# Antibody substitutions against a tail assembly chaperone

Target, the tail assembly chaperone of Bifidobacterium pseudolongum: MTAKQTATVFDQDKPKTITSCGVKVTLSPAVFDDWRIVEMIADMQDGDNTSPQLLVRFLRTLLGRDQYERAMRELEEEDGRLPVETVTGFLTGLMEGIDPNS

Starting Fv (heavy and light chains prefixed H: and L:, each numbered sequentially): VH: QVQLVQSGAEVKKPGASVKVSCKAFGYTFGLYAIHWVRQAPGQGLEWVGWIFPLNDYTRYAQKFQGRVTMTRDTSISTAYMELSRLRSDDTAVYYCARLNIILPPFRLAYWGQGTMVTVSS VL: DIQMTQSPSSVSASVGDRVTIACQASQSISSNLNWYQQRPGKAPQLLIYKASSLHSGVPSRFSGSGSGTDFTLTINSLQPEDFATYYCQQSNRYPFTFGGGTKLEIK

Every structure and every effect on binding described here comes from computation, not experiment.

## Trial 1: H:Asn55Gly + H:Ile102Leu

Q: Following H:Asn55Gly + H:Ile102Leu, how does binding compare with the starting design?

A: It is predicted to be comparable. H:Gly55 only grazes target Val38, where asparagine packs. H:Leu102 keeps target Ile41, Gln45 and Met95 but loses Met44. These losses appear tolerable, and the start remains the running best.

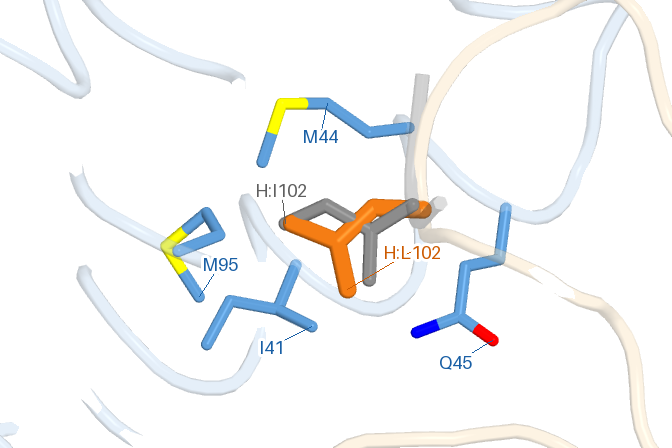
H:Ile102Leu beside target Ile41, Met44, Gln45 and Met95, with the old side chain gray, the new orange and target residues blue. These views use one predicted model apiece and draw its polar contacts as dashes; the text follows the consensus of the predictions, so the two can differ.

## Trial 2: H:Thr28Asn + H:Arg107Tyr

Q: With H:Thr28Asn + H:Arg107Tyr, is binding tightened or loosened?

A: Seemingly neither, as modelled. H:Asn28 trades threonine's hydrogen bonds with target Asp99 for one to the Val9 backbone, perhaps an even exchange. Neither residue at H:107 steadily touches the target. The running best stands.

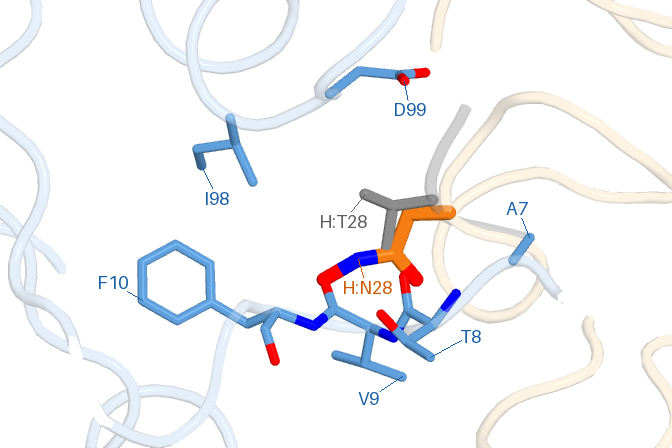
H:Thr28Asn near target Val9 and Asp99.

## Trial 3: H:Tyr57Lys + H:Leu103Gln

Q: Put plainly, does H:Tyr57Lys + H:Leu103Gln help or harm binding?

A: It is predicted to help greatly. H:Lys57 replaces tyrosine's hydrogen bond to target Glu39 with salt bridges to Asp43 and Asp46, a natural fit for an acidic patch. H:Gln103 retains leucine's packing against target Met44 and Leu91 and adds a hydrogen bond to the Thr88 backbone. The pose also shifts, and neither substitution can claim sole credit. Both enter the running best.

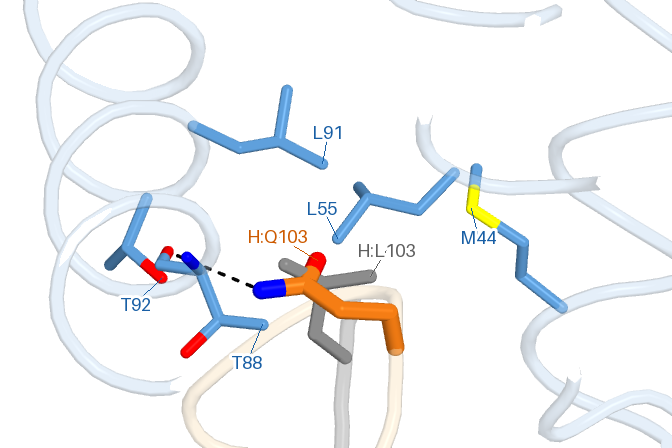
H:Leu103Gln among target Met44, Thr88 and Leu91.

## Trial 4: H:Leu31Met + H:Gln103Ile

Q: Does H:Leu31Met + H:Gln103Ile compromise recognition of the target?

A: Yes, predicted recognition suffers. H:Ile103 reaches target Thr92 and Met95, but its nonpolar side chain cannot hydrogen-bond to Thr88. H:Met31 leaves target Phe32 for Val9 and Ile41, and in the shifted pose H:Thr28 loses its bonds to target Asp99. The new packing may not repay these polar losses. Neither substitution is kept.

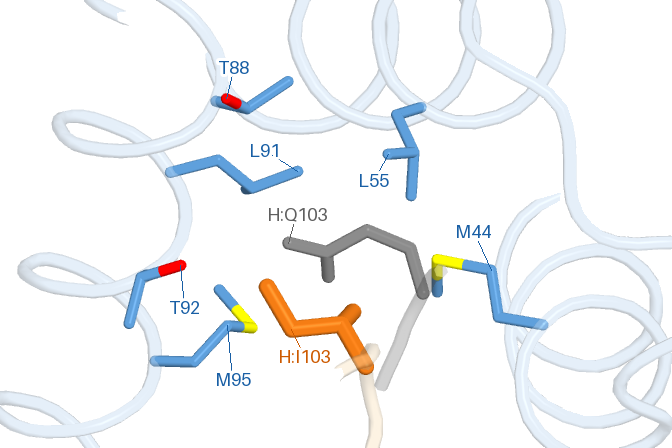
H:Gln103Ile near target Thr88, Thr92 and Met95.

## Trial 5: H:Tyr32Thr + H:Arg59Lys

Q: Is H:Tyr32Thr + H:Arg59Lys likely to harm binding?

A: Yes, harm is predicted. Arginine's broad charged group at H:59 bridges target Asp46 and Asp48, whereas lysine holds only Asp46. H:32 makes only glancing contact either way, so the lost bridge is a plausible cause, although the pose also moves. The running best is unchanged.

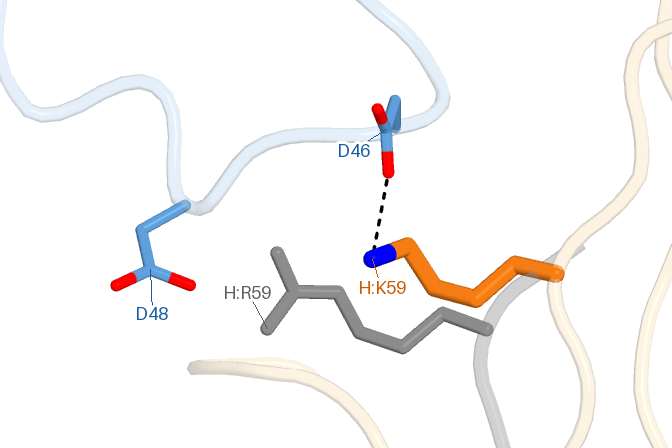
H:Arg59Lys facing target Asp46 and Asp48.

## Trial 6: H:Leu54Ile + H:Lys57Ala + H:Arg59Ser

Q: Which label fits H:Leu54Ile + H:Lys57Ala + H:Arg59Ser: beneficial, detrimental or neutral?

A: Strongly detrimental, by prediction. Short, uncharged H:Ala57 and H:Ser59 forfeit the salt bridges to target Asp43, Asp46 and Asp48, probably the main cost. H:Ile54 keeps target Val38 but loses Phe10. All are discarded.

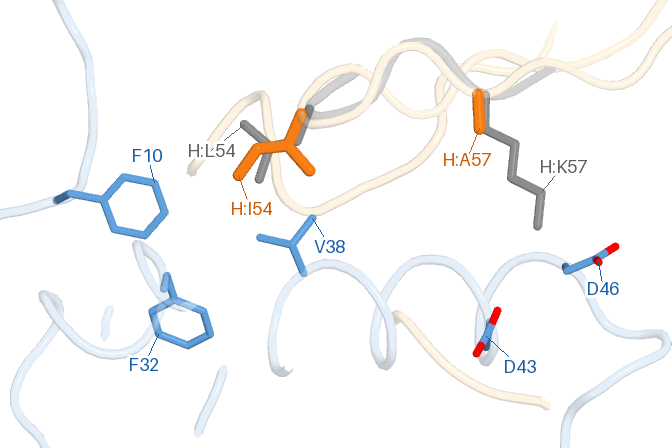
H:Leu54Ile + H:Lys57Ala near target Phe10, Val38, Asp43 and Asp46.

## Trial 7: H:Thr28Trp + H:Leu31Ser

Q: Following H:Thr28Trp + H:Leu31Ser, how does the binder compare with the running best?

A: It is expected to bind worse. H:Trp28 gains target Phe32 but gives up hydrogen bonds to Val9 and Asp99. H:Ser31 keeps its backbone bond to target Gln45 while losing leucine's packing against Phe32. Tryptophan's bulk apparently does not compensate, and the pair is dropped.

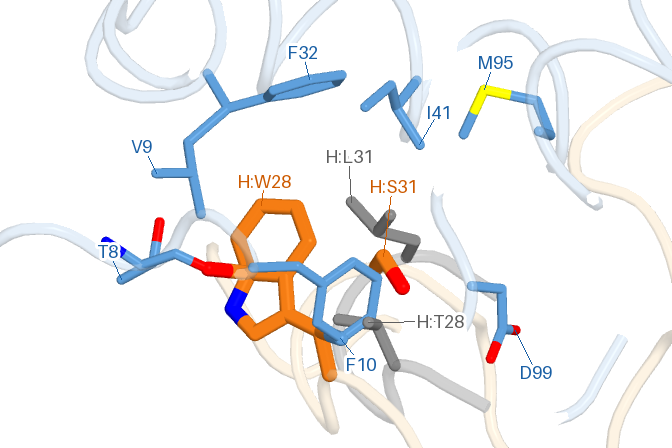
H:Thr28Trp + H:Leu31Ser beside target Val9, Phe32 and Asp99.

## Trial 8: H:Gly30Leu + H:Ile101Ser + H:Phe106Tyr

Q: With H:Gly30Leu + H:Ile101Ser + H:Phe106Tyr, is binding tightened or loosened?

A: Tightened, by the look of the prediction. H:Leu30 rests against target Phe10, where glycine offers no steady contact. H:Tyr106, with its added hydroxyl, hydrogen-bonds to the backbone of target Met44 and Gly47, and H:Ser101 still meets target Thr92. Together the gains seem to outweigh losses that include the bridge from H:Lys57 to target Asp43. All three join the running best.

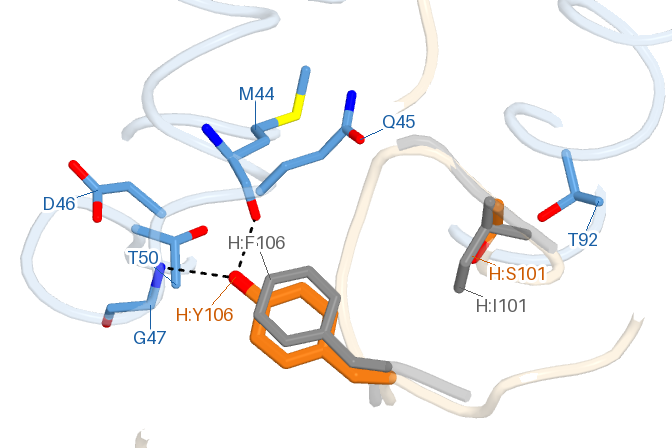
H:Phe106Tyr + H:Ile101Ser near target Met44, Gly47 and Thr92.

## Trial 9: H:Tyr27Leu + H:Arg59His

Q: Does H:Tyr27Leu + H:Arg59His help or harm?

A: It harms predicted binding. H:His59, shorter than arginine and mostly uncharged, merely brushes target Asp46 and Asp48. H:27 is peripheral before and after, which points toward the missing salt bridges, though H:Tyr106 also loses its bond to target Gly47. Neither substitution carries forward.

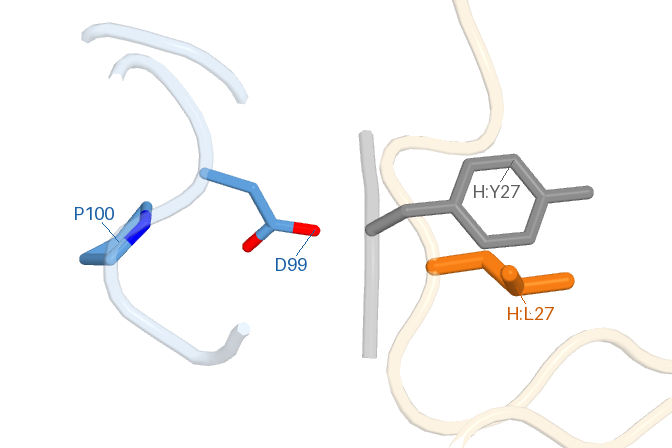
H:Tyr27Leu beside target Asp99 and Pro100.

## Trial 10: H:Leu31Glu + H:Asn100Thr

Q: Does H:Leu31Glu + H:Asn100Thr compromise recognition?

A: Yes, severely, as computed. H:Glu31 retains the backbone bond to target Gln45, but loses Phe10 and brings a negative charge near Asp99. Repulsion and lost hydrophobic packing probably matter more than the faint touch on target Thr92 that H:Thr100 gives up. The running best stays.

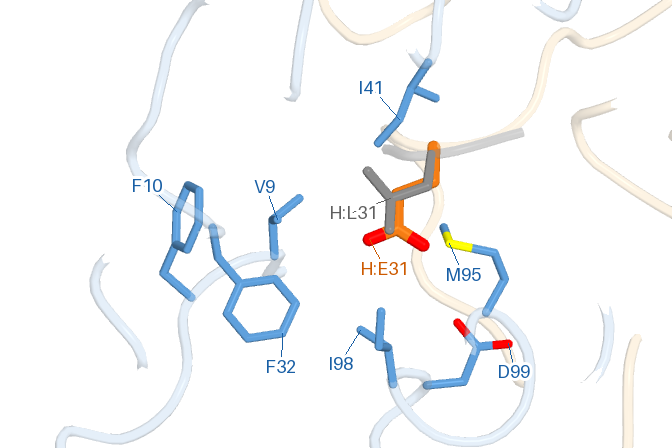
H:Leu31Glu near target Phe10 and Asp99.

## Trial 11: H:Thr28Asn + H:Ile102Ser

Q: Is H:Thr28Asn + H:Ile102Ser likely to be harmful?

A: No, it is predicted to be neutral. H:Ser102 keeps only target Gln45, abandoning Ile41, Met44, Phe58, Leu91 and Met95. H:Asn28 exchanges a bond with target Asp99 for bonds to the Val9 and Ile98 backbones, and H:Leu31 gains target Val9 and Met95. These gains may mask a cost at H:102. The pair is not adopted.

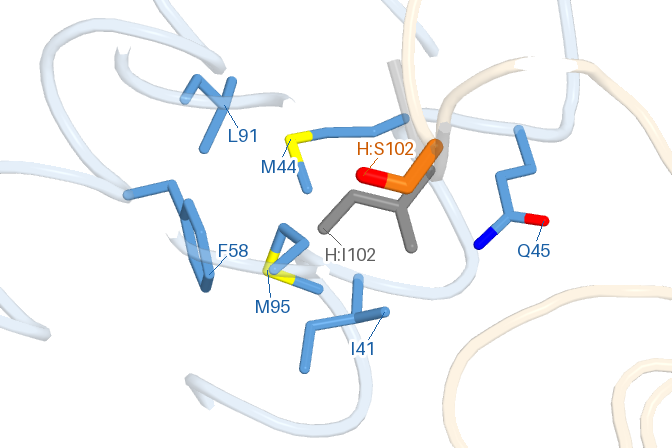
H:Ile102Ser among target Ile41, Met44, Gln45 and Met95.

## Trial 12: H:Phe52Leu + H:Tyr106Phe

Q: Is H:Phe52Leu + H:Tyr106Phe beneficial, detrimental or neutral?

A: Neutral, as modelled. H:Leu52 keeps target Ala42 but releases Gln45 and Ile41, the latter picked up by H:Leu54. H:Phe106 loses the bonds to the backbone of target Met44 and Gly47. The contacts do not explain why this costs so little. The running best holds.

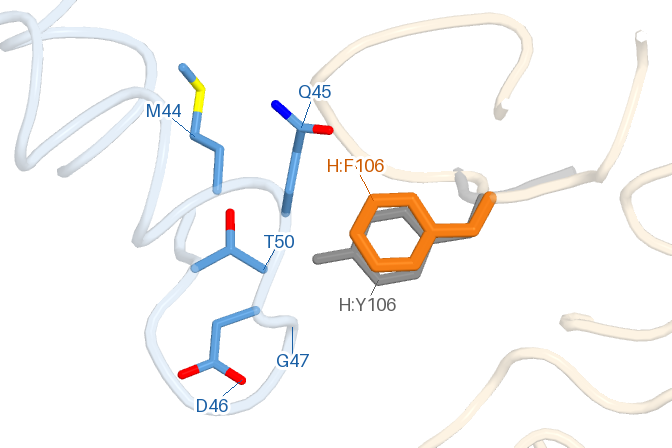
H:Tyr106Phe beside target Met44, Gln45 and Gly47.

## Trial 13: H:Phe52Leu + H:Gln103Pro + H:Tyr106Phe

Q: Following H:Phe52Leu + H:Gln103Pro + H:Tyr106Phe, how does binding compare with the running best?

A: Predicted binding is comparable. H:Pro103 still lies against target Thr88 and Leu91, without glutamine's hydrogen bonds to Thr88 and Thr92. H:Leu52 again holds only target Ala42, and H:Phe106 preserves tyrosine's packing without its bonds. Packing may suffice here, but nothing carries forward.

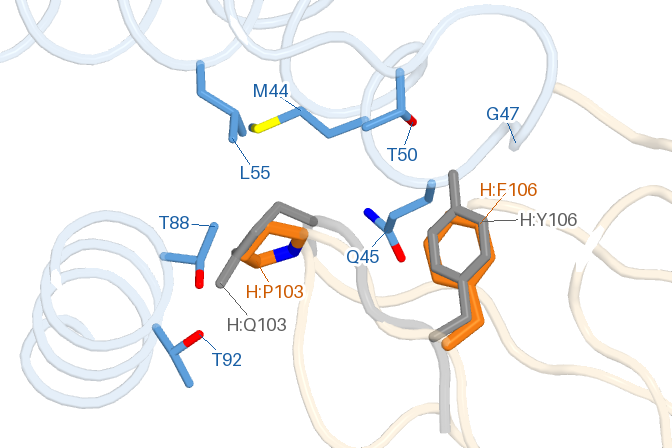
H:Tyr106Phe + H:Gln103Pro near target Met44, Gly47, Thr88 and Thr92.

## Trial 14: H:Trp50Ser + L:Tyr94Arg

Q: With H:Trp50Ser + L:Tyr94Arg, is binding tightened or loosened?

A: Loosened, the computation suggests. H:Ser50 loses tryptophan's packing against target Asp46, while L:Arg94 reproduces tyrosine's contacts with target Asp46 and the Gln45 backbone. The pose shifts, and H:Leu31 loses its bond to target Gln45, so the aromatic rings may help seat the binder. Both substitutions are set aside.

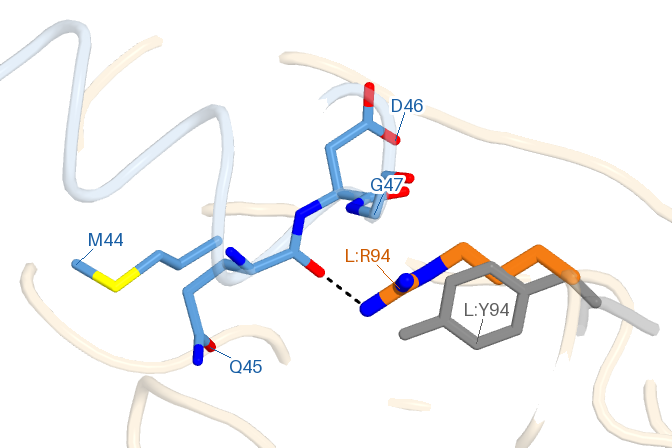
L:Tyr94Arg beside target Gln45 and Asp46.

## Trial 15: H:Phe52Leu + H:Gln103Thr

Q: In plain terms, does H:Phe52Leu + H:Gln103Thr help or harm?

A: Neither, really, in the prediction. The shorter H:Thr103 loses the bonds to target Thr88 and Thr92 but packs against Met44 and Leu91. H:Leu52 retains target Ile41 and Ala42 while releasing Gln45. Glutamine's bonds again look dispensable, and the running best is unchanged.

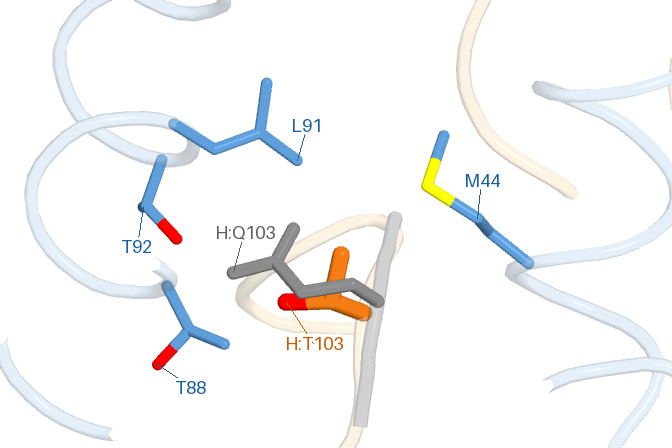
H:Gln103Thr among target Met44, Thr88, Leu91 and Thr92.

## Trial 16: H:Thr28Asn + H:Phe52Leu

Q: Does H:Thr28Asn + H:Phe52Leu compromise recognition?

A: No, predicted recognition improves. H:Asn28 replaces the bond to target Asp99 with bonds to the Val9 and Ile98 backbones, and nestles against Ile98 and Pro100. H:Leu52 keeps target Ile41 and Ala42, while H:Leu31 trades target Phe10 for Val9, Met95 and Ile98. Both substitutions appear earlier in neutral combinations, so their benefit probably depends on the accompanying residues. Both enter the running best.

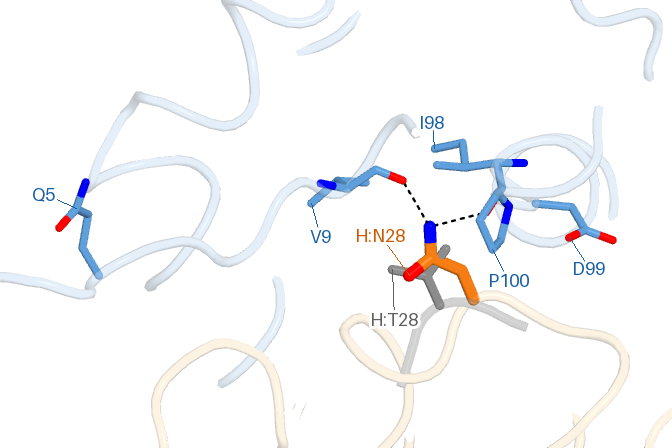
H:Thr28Asn near target Val9, Ile98 and Pro100.

## The resulting design

The overall best carries H:Thr28Asn + H:Gly30Leu + H:Phe52Leu + H:Tyr57Lys + H:Ile101Ser + H:Leu103Gln + H:Phe106Tyr. It is predicted to bind far better than the start, with a confidently modelled interface.

Sequence: VH: QVQLVQSGAEVKKPGASVKVSCKAFGYNFLLYAIHWVRQAPGQGLEWVGWILPLNDKTRYAQKFQGRVTMTRDTSISTAYMELSRLRSDDTAVYYCARLNSIQPPYRLAYWGQGTMVTVSS VL: DIQMTQSPSSVSASVGDRVTIACQASQSISSNLNWYQQRPGKAPQLLIYKASSLHSGVPSRFSGSGSGTDFTLTINSLQPEDFATYYCQQSNRYPFTFGGGTKLEIK

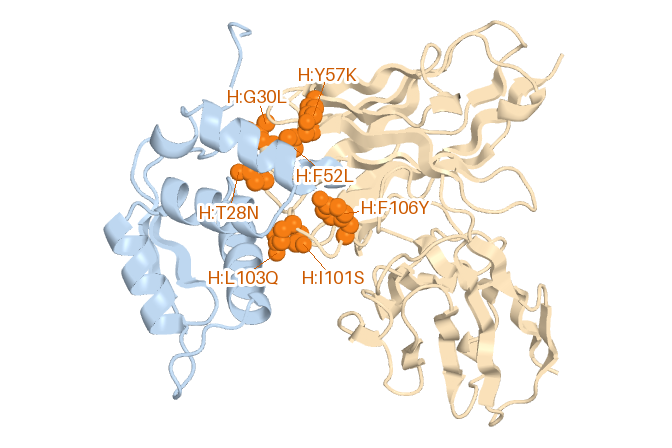
The whole complex, with the target pale blue, the binder pale orange and side chains that differ from the start as orange spheres.

## What this target wants

The predictions favor long, positive side chains facing target Asp43, Asp46 and Asp48: lysine at H:57 and especially arginine at H:59. They also favor leucine at H:31, against target Val9, Met95 and Ile98. Every variant replacing H:Arg59 or H:Leu31 fares worse, though always alongside other substitutions. H:Trp50 and L:Tyr94 are best kept together around target Asp46.

Favored combinations add backbone hydrogen bonding from H:Asn28 and hydrophobic packing from H:Leu30 and H:Leu52. The heavy chain's third loop looks more forgiving: in the combinations tried, H:102 tolerates leucine or serine, H:103 proline or threonine, and H:106 phenylalanine or tyrosine.

The predictions argue against stripping the positive charges, placing an acid at H:31 near target Asp99, or trading hydrogen bonds for bulk at H:28 while shrinking H:31.